The target is a SpoOM protein from Nannocystis. Its binding site is a surface of β-strands and adjoining loops, rich in arginine and lysine but interspersed with acidic and aromatic residues. The binder is an antibody Fv.

Target sequence: MSFIDRIKHAIVGNGEGIALRDLQTAVRAGEDLRGTLELVGGEHDVNLEGVLLRLDEERLIYDNPRHGDFDFWREAAAVTIPLGRSLAPGERLQVPVVLRLPPDLEPSATHRRYRVTAKLQASGRHPKASALVDVVA

Starting design: VH: EVQLVQSGAEVKKPGESLKISCKGSGYDFTRYDIGWVRQMPGKGLEWMGMIRSQYVVPYYSEKFKVQVTISADKSISTAYLQWSSLKASDTAMYYCARIDVKLFNPLDYWGQGTLVTVSS VL: DIVMTQTPLSLSVTPGQPASISCRSSQSLLNRTGDNDLHWYLQKPGQSPQLLIYEASNRFSGVPDRFSGSGSGTDFTLKISRVEAEDVGVYYCMQVYDRNRTFGQGTKVEIK

The predicted pose of the binder on its target:
């Protein structure tokens, strides 16, 4: 497996910064999606319990979008990565992250997109970062 | 730098056709969708519809689905909004905006707007 | 269609004072991933709209920290802790819960 592209990362959230770095932009079903989560401390010490890393699938039903409620995103895979440490103001922390994709995951297509989201599980705030991922056959 | 540059202002008569454009630059056009928003003079914002830039597949709000056509040419990173027969009630400012799926579908960057005036 | 209702429709604020804008939806905007499909925009006089807040509470890049969003489900609030002259304009909430996205009517903020 080789990396095709680097994904642009943004620091978001109120106080604490979070970004996904060095994330694969393409990955096969049944293989590992790998990247690095960068965390930057905010104004106060926070306790980091873990990171929820989730792959969500958006399905577009070509003939249905105008007929009521439509759930475009559902969980396709998830893992919680324990941290069990504090993050001081201004401290930078890099966390390797890995998510195994189900072997029967359908590839990206006209009506199917995938998004990976890393959500920080910390005292107080729960900032998150996300990226689009191409699932290839 | 992300930019959406729209075609210039238009003055038209009722019954004429019109196609306005929205060119994206500074980003990968196929990784973001494009939405269209109408603002009638002195009024608020109205969602018209969008196009999935990667697949060139439009989606319309019910109000606009028979009134306009949304299209794109991804080889030149450009989305289009067009009318086959303009009405005076189509006089408005028309914005294109980029839909950022990574931020959960906000309109993160907007074009400068195209003023369309339709009068007899 | 999901109806978005903003209150007030107009707001005059003394410089340096706080402002609060409410946005209510006709149905819950909390999606299956646990996020609220609600965004806030500012349209300054003579300008295109600009994104302020996405998913109810997250400030977009470059937005000053005096802006904050809160709420969940059907009730959402945008707050400006200290209004400045550059904050004048019309504020809009927008739902993206379904494909037929809708804006609130807008709240005009002026300095008095």
């Amino acid at each position: 497996m080789s990396f095709i592209d680097r994904i642009k990362h943004a620091i978001v959230g109120n106080g604490e910064g979070i970004a996904l770095r060095d994330l694969q932009t393409a990955v096969r079903a049944g293989e590992d999606l790998r990247g690095t989560l960068e965390l930057v401390g905010g104004e106060h010490d926070v306790n980091l319990e873990g990171v929820l890393l989730r792959l969500d699938e958006e399905r577009l039903i070509y003939d249905n979008p105008r007929h009521g409620d439509f759930d475009f995103w559902r969980e396709a895979a998830a893992v919680t990565i324990p941290l069990g440490r504090s993050l001081a103001p201004g401290e930078r922390l890099q966390v390797p992250v890995v998510l195994r994709l189900p072997p029967d995951l359908e590839p990206s297509a006209t009506h199917r997109r995938y998004r990976v989201t890393a959500k920080l599980q910390a005292s107080g705030r729960h900032p998150k970062a996300s990226a689009l991922v191409d699932v290839v056959a | 730098e992300v930019q959406l540059v729209q075609s210039g202002a238009e003055v038209k008569k009722p019954g004429e056709s019109l196609k306005i454009s929205c060119k994206g630059s500074g980003y990968d056009f196929t990784r973001y969708d494009i939405g269209w928003v109408r603002q009638m003079p002195g009024k608020g914002l109205e969602w018209m519809g969008m196009i999935r830039s990667q697949y060139v597949v439009p989606y319309y709000s019910e109000k606009f689905k028979v009134q306009v056509t949304i299209s794109a040419d991804k080889s030149i990173s450009t989305a289009y909004l067009q009318w086959s027969s303009l009405k005076a009630s189509d006089t408005a400012m028309y914005y294109c905006a980029r839909i950022d799926v990574k931020l959960f579908n906000p309109l993160d960057y907007w074009g400068q707007g195209t003023l369309v005036t339709v009068s007899s | 269609d999901i109806v978005m209702t903003q209150t007030p429709l107009s707001l005059s604020v003394t410089p340096g004072q706080p402002a609060s804008i409410s946005c209510r939806s006709s149905q819950s905007l909390l999606n299956r991933t646990g996020d609220n499909d609600l965004h806030w925009y500012l349209q300054k006089p003579g300008q295109s709209p600009q994104l302020l807040i996405y998913e109810a509470s997250n400030r977009f890049s470059g937005v000053p920290d005096r802006f904050s969003g809160s709420g969940s489900g059907t009730d959402f609030t945008l707050k400006i802790s200290r209004v400045e002259a550059e904050d004048v304009g019309v504020y809009y909430c927008m739902q993206v819960y379904d494909r037929n996205r809708t804006f609130g009517q807008g709240t005009k903020v002026e300095i008095k």

All structures and binding outcomes here are computed rather than measured. Residues are numbered sequentially along each chain, not by an antibody scheme. Each mutant is compared with the baseline, the best design up to that point.

## Heavy-chain K102T

Given heavy-chain K102T, the model expects improved binding. In CDR-H3, lysine and threonine alike make a backbone hydrogen bond to target S130 and rest against A131. The pose shifts, however, adding salt bridges from heavy-chain R52 to target E58 and from light-chain D35 to target K119. A compact, neutral residue may suit this basic surface better. K102T is carried forward.

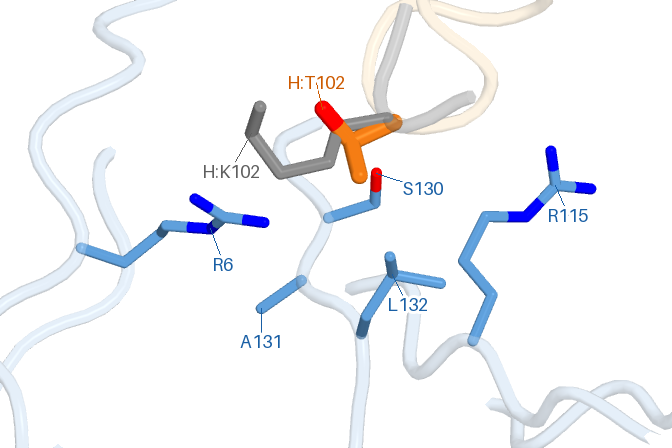
Heavy-chain K102T beside target S130, A131 and L132, with the old side chain gray, the new one orange and target residues blue. These views use one predicted model apiece and draw its polar contacts as dashes; some don't hold up in repeat predictions, and the text doesn't count them.

## Light-chain R32Q

Carrying light-chain R32Q, the binder is predicted to attach about as firmly as before. This CDR-L1 residue gives up a hydrogen bond to the backbone of target W73 and only grazes F72. In the shifted pose, heavy-chain V57 meets target Y62, perhaps compensating. The baseline stands.

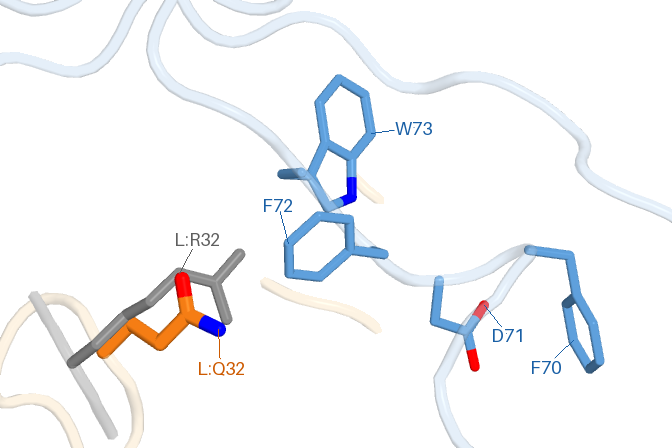
Light-chain R32Q near target F72 and W73.

## Light-chain R101K

Light-chain R101K has a computed affinity similar to the baseline's. Neither side chain at this CDR-L3 position steadily contacts the target, which may explain the tolerance, although the pose moves and light-chain R99 pairs with target D69. The mutation is not retained.

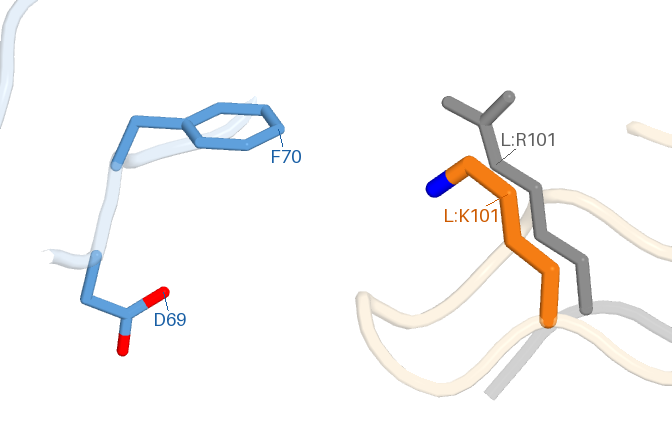
Light-chain R101K with target D69 and F70.

## Heavy-chain R52F/Y55N

Heavy-chain R52F/Y55N seems, in the model, to bind more strongly than the baseline. In CDR-H2, R52 forms a salt bridge with target E58 but lies close to the like charge of target R113. Phenylalanine removes both interactions and leans on target L60. N55 loses the tyrosine's contact with target H111 but hydrogen-bonds to the backbone of L60 and T110, while heavy-chain Q54 gains bonds to the target backbone at A109 and T110. Relief of repulsion is plausible, though neither mutation is tested alone. Both enter the baseline.

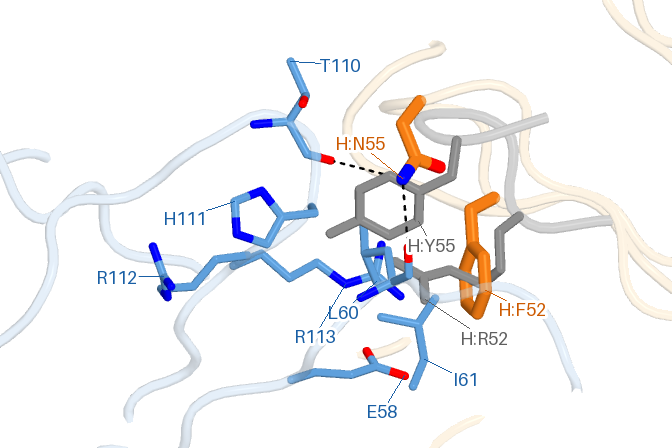
Heavy-chain R52F/Y55N among target E58, L60, T110 and R113.

## Heavy-chain F52L with light-chain T33Q/E55D

For heavy-chain F52L with light-chain T33Q/E55D, predicted affinity falls. Leucine still contacts target L60, and aspartate still pairs with target K128. Glutamine reaches target R54 and W73 but lacks the threonine's backbone hydrogen bond to K119, and light-chain D35 loses its salt bridge to that same lysine. Releasing K119 may be the cost, but no single mutation can be blamed. All are discarded.

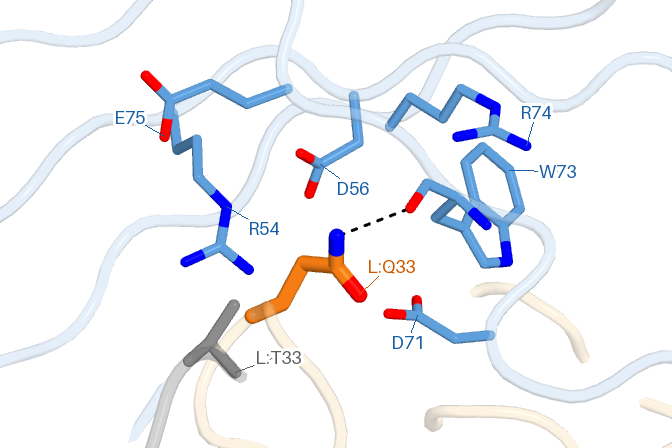
Light-chain T33Q near target R54 and W73.

## Light-chain Y54N

Given light-chain Y54N, the model expects essentially unaltered binding. This framework tyrosine only brushes target H9 and A10, and asparagine makes no lasting contact, so there is apparently little to lose. The tyrosine stays.

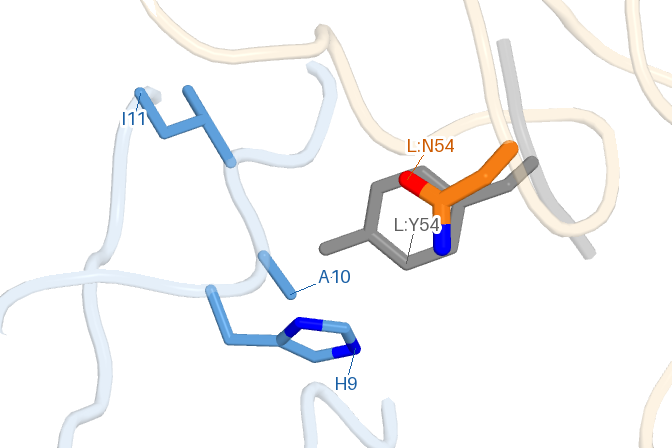
Light-chain Y54N beside target H9, A10 and I11.

## Light-chain D35Y

Carrying light-chain D35Y, the binder is predicted to attach far less firmly. The CDR-L1 aspartate forms salt bridges with target K119 and K128. The mutant cannot be placed reliably on the target, so its contacts are unknown, but a bulky neutral ring is presumably a poor substitute for a carboxylate between lysines. D35 is kept.

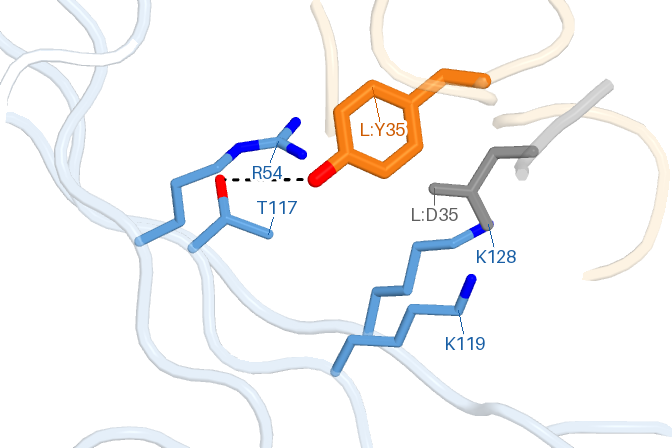
Light-chain D35Y with target K119 and K128.

## Light-chain R32Q/T33W/G34Q

Light-chain R32Q/T33W/G34Q has a higher computed affinity than the baseline. In CDR-L1, W33 keeps the backbone hydrogen bond to target K119 and spreads its ring against R54, T117, K119 and K128. Light-chain position 32 trades a salt bridge with target D71 for a hydrogen bond to R54, while position 34 remains marginal. Aromatic rings sit well against long cationic side chains, making tryptophan a plausible contributor, although its effect is not isolated. The whole set is carried forward.

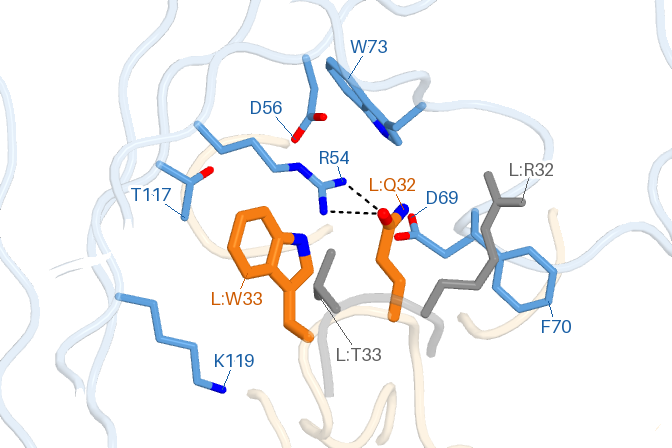
Light-chain R32Q/T33W facing target R54, F70, T117 and K119.

## Light-chain W33Y/R59T

Light-chain W33Y/R59T appears in the model to bind about as strongly as the baseline. Tyrosine preserves the backbone bond to target K119 and the packing against R54 and T117. New hydrogen bonds to target D56 and T117 may offset its lost packing against the lysines. In CDR-L2, R59T removes only glancing contacts with target I11 and G13. Neither mutation is adopted.

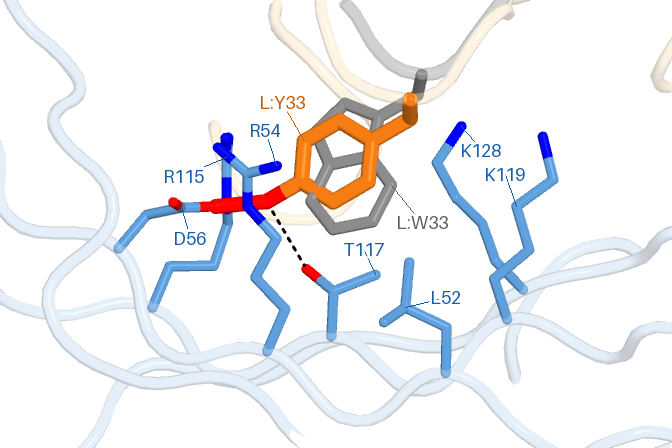
Light-chain W33Y among target R54, D56, T117 and K119.

## Heavy-chain T102E with light-chain W33N/E55Q

For heavy-chain T102E with light-chain W33N/E55Q, modelled affinity drops. The new glutamate gains salt bridges with target R6 and K8. However, asparagine replaces the tryptophan's broad packing with a hydrogen bond to target R54, and E55Q in CDR-L2 reduces a salt bridge with target K128 to a hydrogen bond. The light-chain losses may outweigh the new ion pairs, or glutamate may itself fit poorly. The baseline is unchanged.

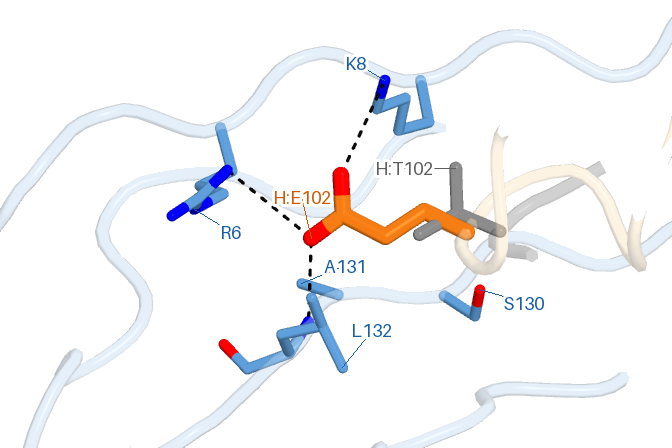
Heavy-chain T102E near target R6, K8 and S130.

## Light-chain D98Q

Given light-chain D98Q, binding is expected to be much the same. This CDR-L3 residue leaves target R66 and only skims D69 and F70. Gains elsewhere, including a hydrogen bond from heavy-chain N105 to target D71, may balance that loss. The mutation is set aside.

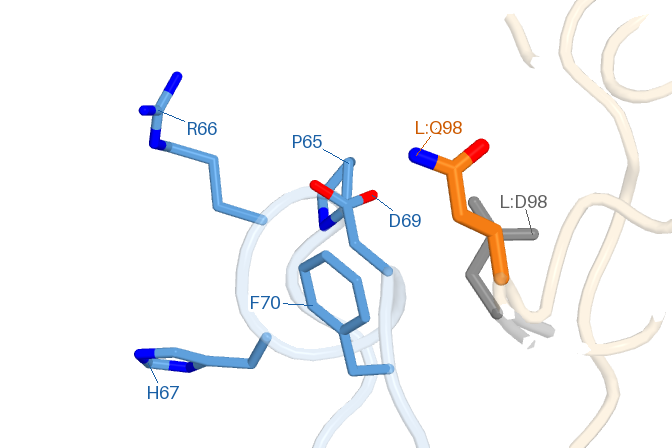
Light-chain D98Q beside target R66, D69 and F70.

## Heavy-chain D33I

Carrying heavy-chain D33I, the binder is predicted to hold the target far more weakly. The CDR-H1 aspartate forms a salt bridge with target R113, which isoleucine scarcely reaches and cannot neutralize. The pose shifts, and heavy-chain R31 and Q54 lose contacts too, suggesting that the salt bridge helps position the heavy chain. D33 remains.

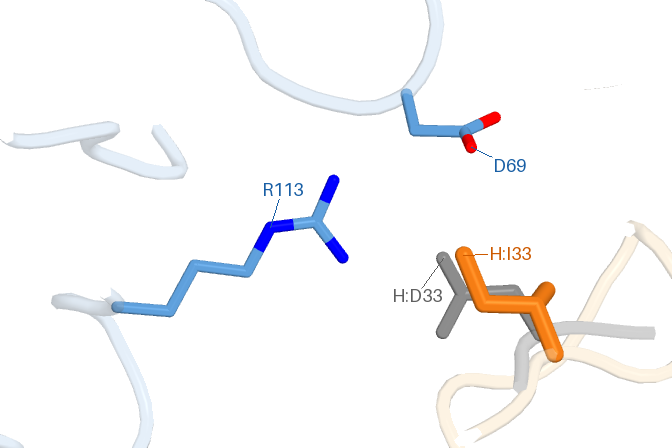
Heavy-chain D33I with target D69 and R113.

## Heavy-chain T102F

Heavy-chain T102F has a lower computed affinity than the baseline. Phenylalanine keeps the backbone bond to target S130 and lies against S130 and A131, so local contacts do not explain the decline. Heavy-chain Q54 loses hydrogen bonds to the target backbone at T110 and R112, hinting that added bulk disturbs the fit elsewhere. Threonine is retained.

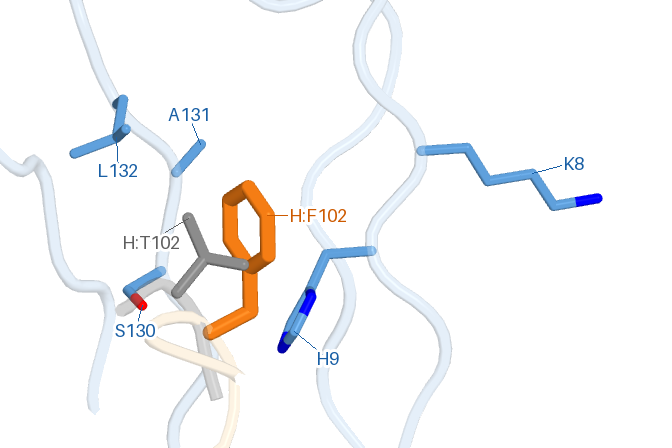
Heavy-chain T102F beside target S130, A131 and L132.

## Heavy-chain N55Y

Heavy-chain N55Y seems, by prediction, to bind more strongly than the baseline. Whereas asparagine contacts target L60 and T110, tyrosine hydrogen-bonds to the side chain and backbone of E58 and nestles among F70, T110, H111 and R113. As the pose shifts, heavy-chain F52 moves from target L60 to F70 and F72, and heavy-chain Y59 also meets F70. The mutation restores the starting residue, which suggests that the earlier R52F/Y55N gain owes more to position 52, although the light chain has since changed. Y55 is kept.

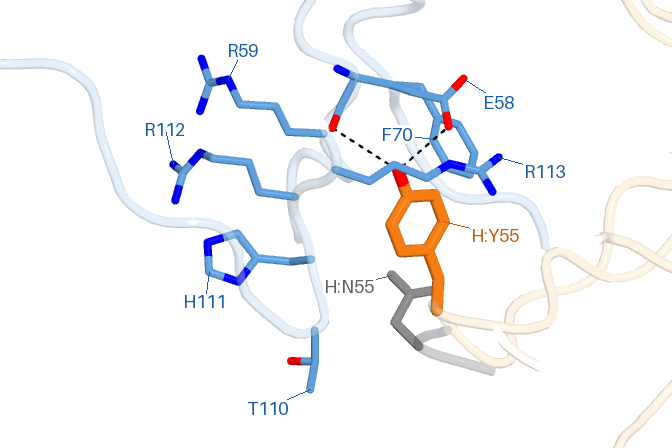
Heavy-chain N55Y among target E58, F70, T110, H111 and R113.

## The resulting design and its interface

The best design overall carries heavy-chain R52F/K102T and light-chain R32Q/T33W/G34Q, and its predicted binding is far better than that of the start.

Final design: VH: EVQLVQSGAEVKKPGESLKISCKGSGYDFTRYDIGWVRQMPGKGLEWMGMIFSQYVVPYYSEKFKVQVTISADKSISTAYLQWSSLKASDTAMYYCARIDVTLFNPLDYWGQGTLVTVSS VL: DIVMTQTPLSLSVTPGQPASISCRSSQSLLNQWQDNDLHWYLQKPGQSPQLLIYEASNRFSGVPDRFSGSGSGTDFTLKISRVEAEDVGVYYCMQVYDRNRTFGQGTKVEIK

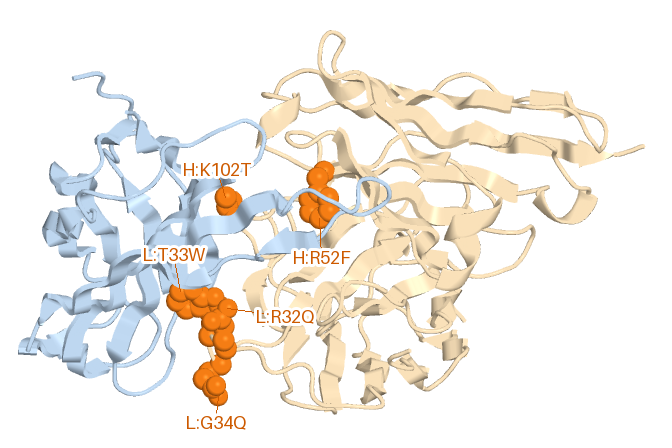
The whole final complex, with the target pale blue, the binder pale orange and side chains that differ from the start as orange spheres.

The predictions favor, above all, carboxylates facing the target's basic residues: heavy-chain D33 at R113, and light-chain D35 at K119 and K128. Light-chain E55 also pairs with target K128, and heavy-chain R31 with target D134, though neither is tested alone.

Around these charges, the favored design places aromatic rings. Heavy-chain F52 and Y55 gather around target F70, while light-chain position 33 covers target R54 and T117 with tryptophan or, apparently as well, tyrosine. At heavy-chain position 102, whose backbone bonds to target S130, compact threonine is preferred to lysine or phenylalanine. Light-chain positions 54, 98 and 101 tolerate the substitutions tried, without benefit.

The predictions argue most strongly against replacing heavy-chain D33 or light-chain D35 with a bulky neutral residue, and more tentatively against placing a positive charge beside target R113 or giving up the hold on target K119.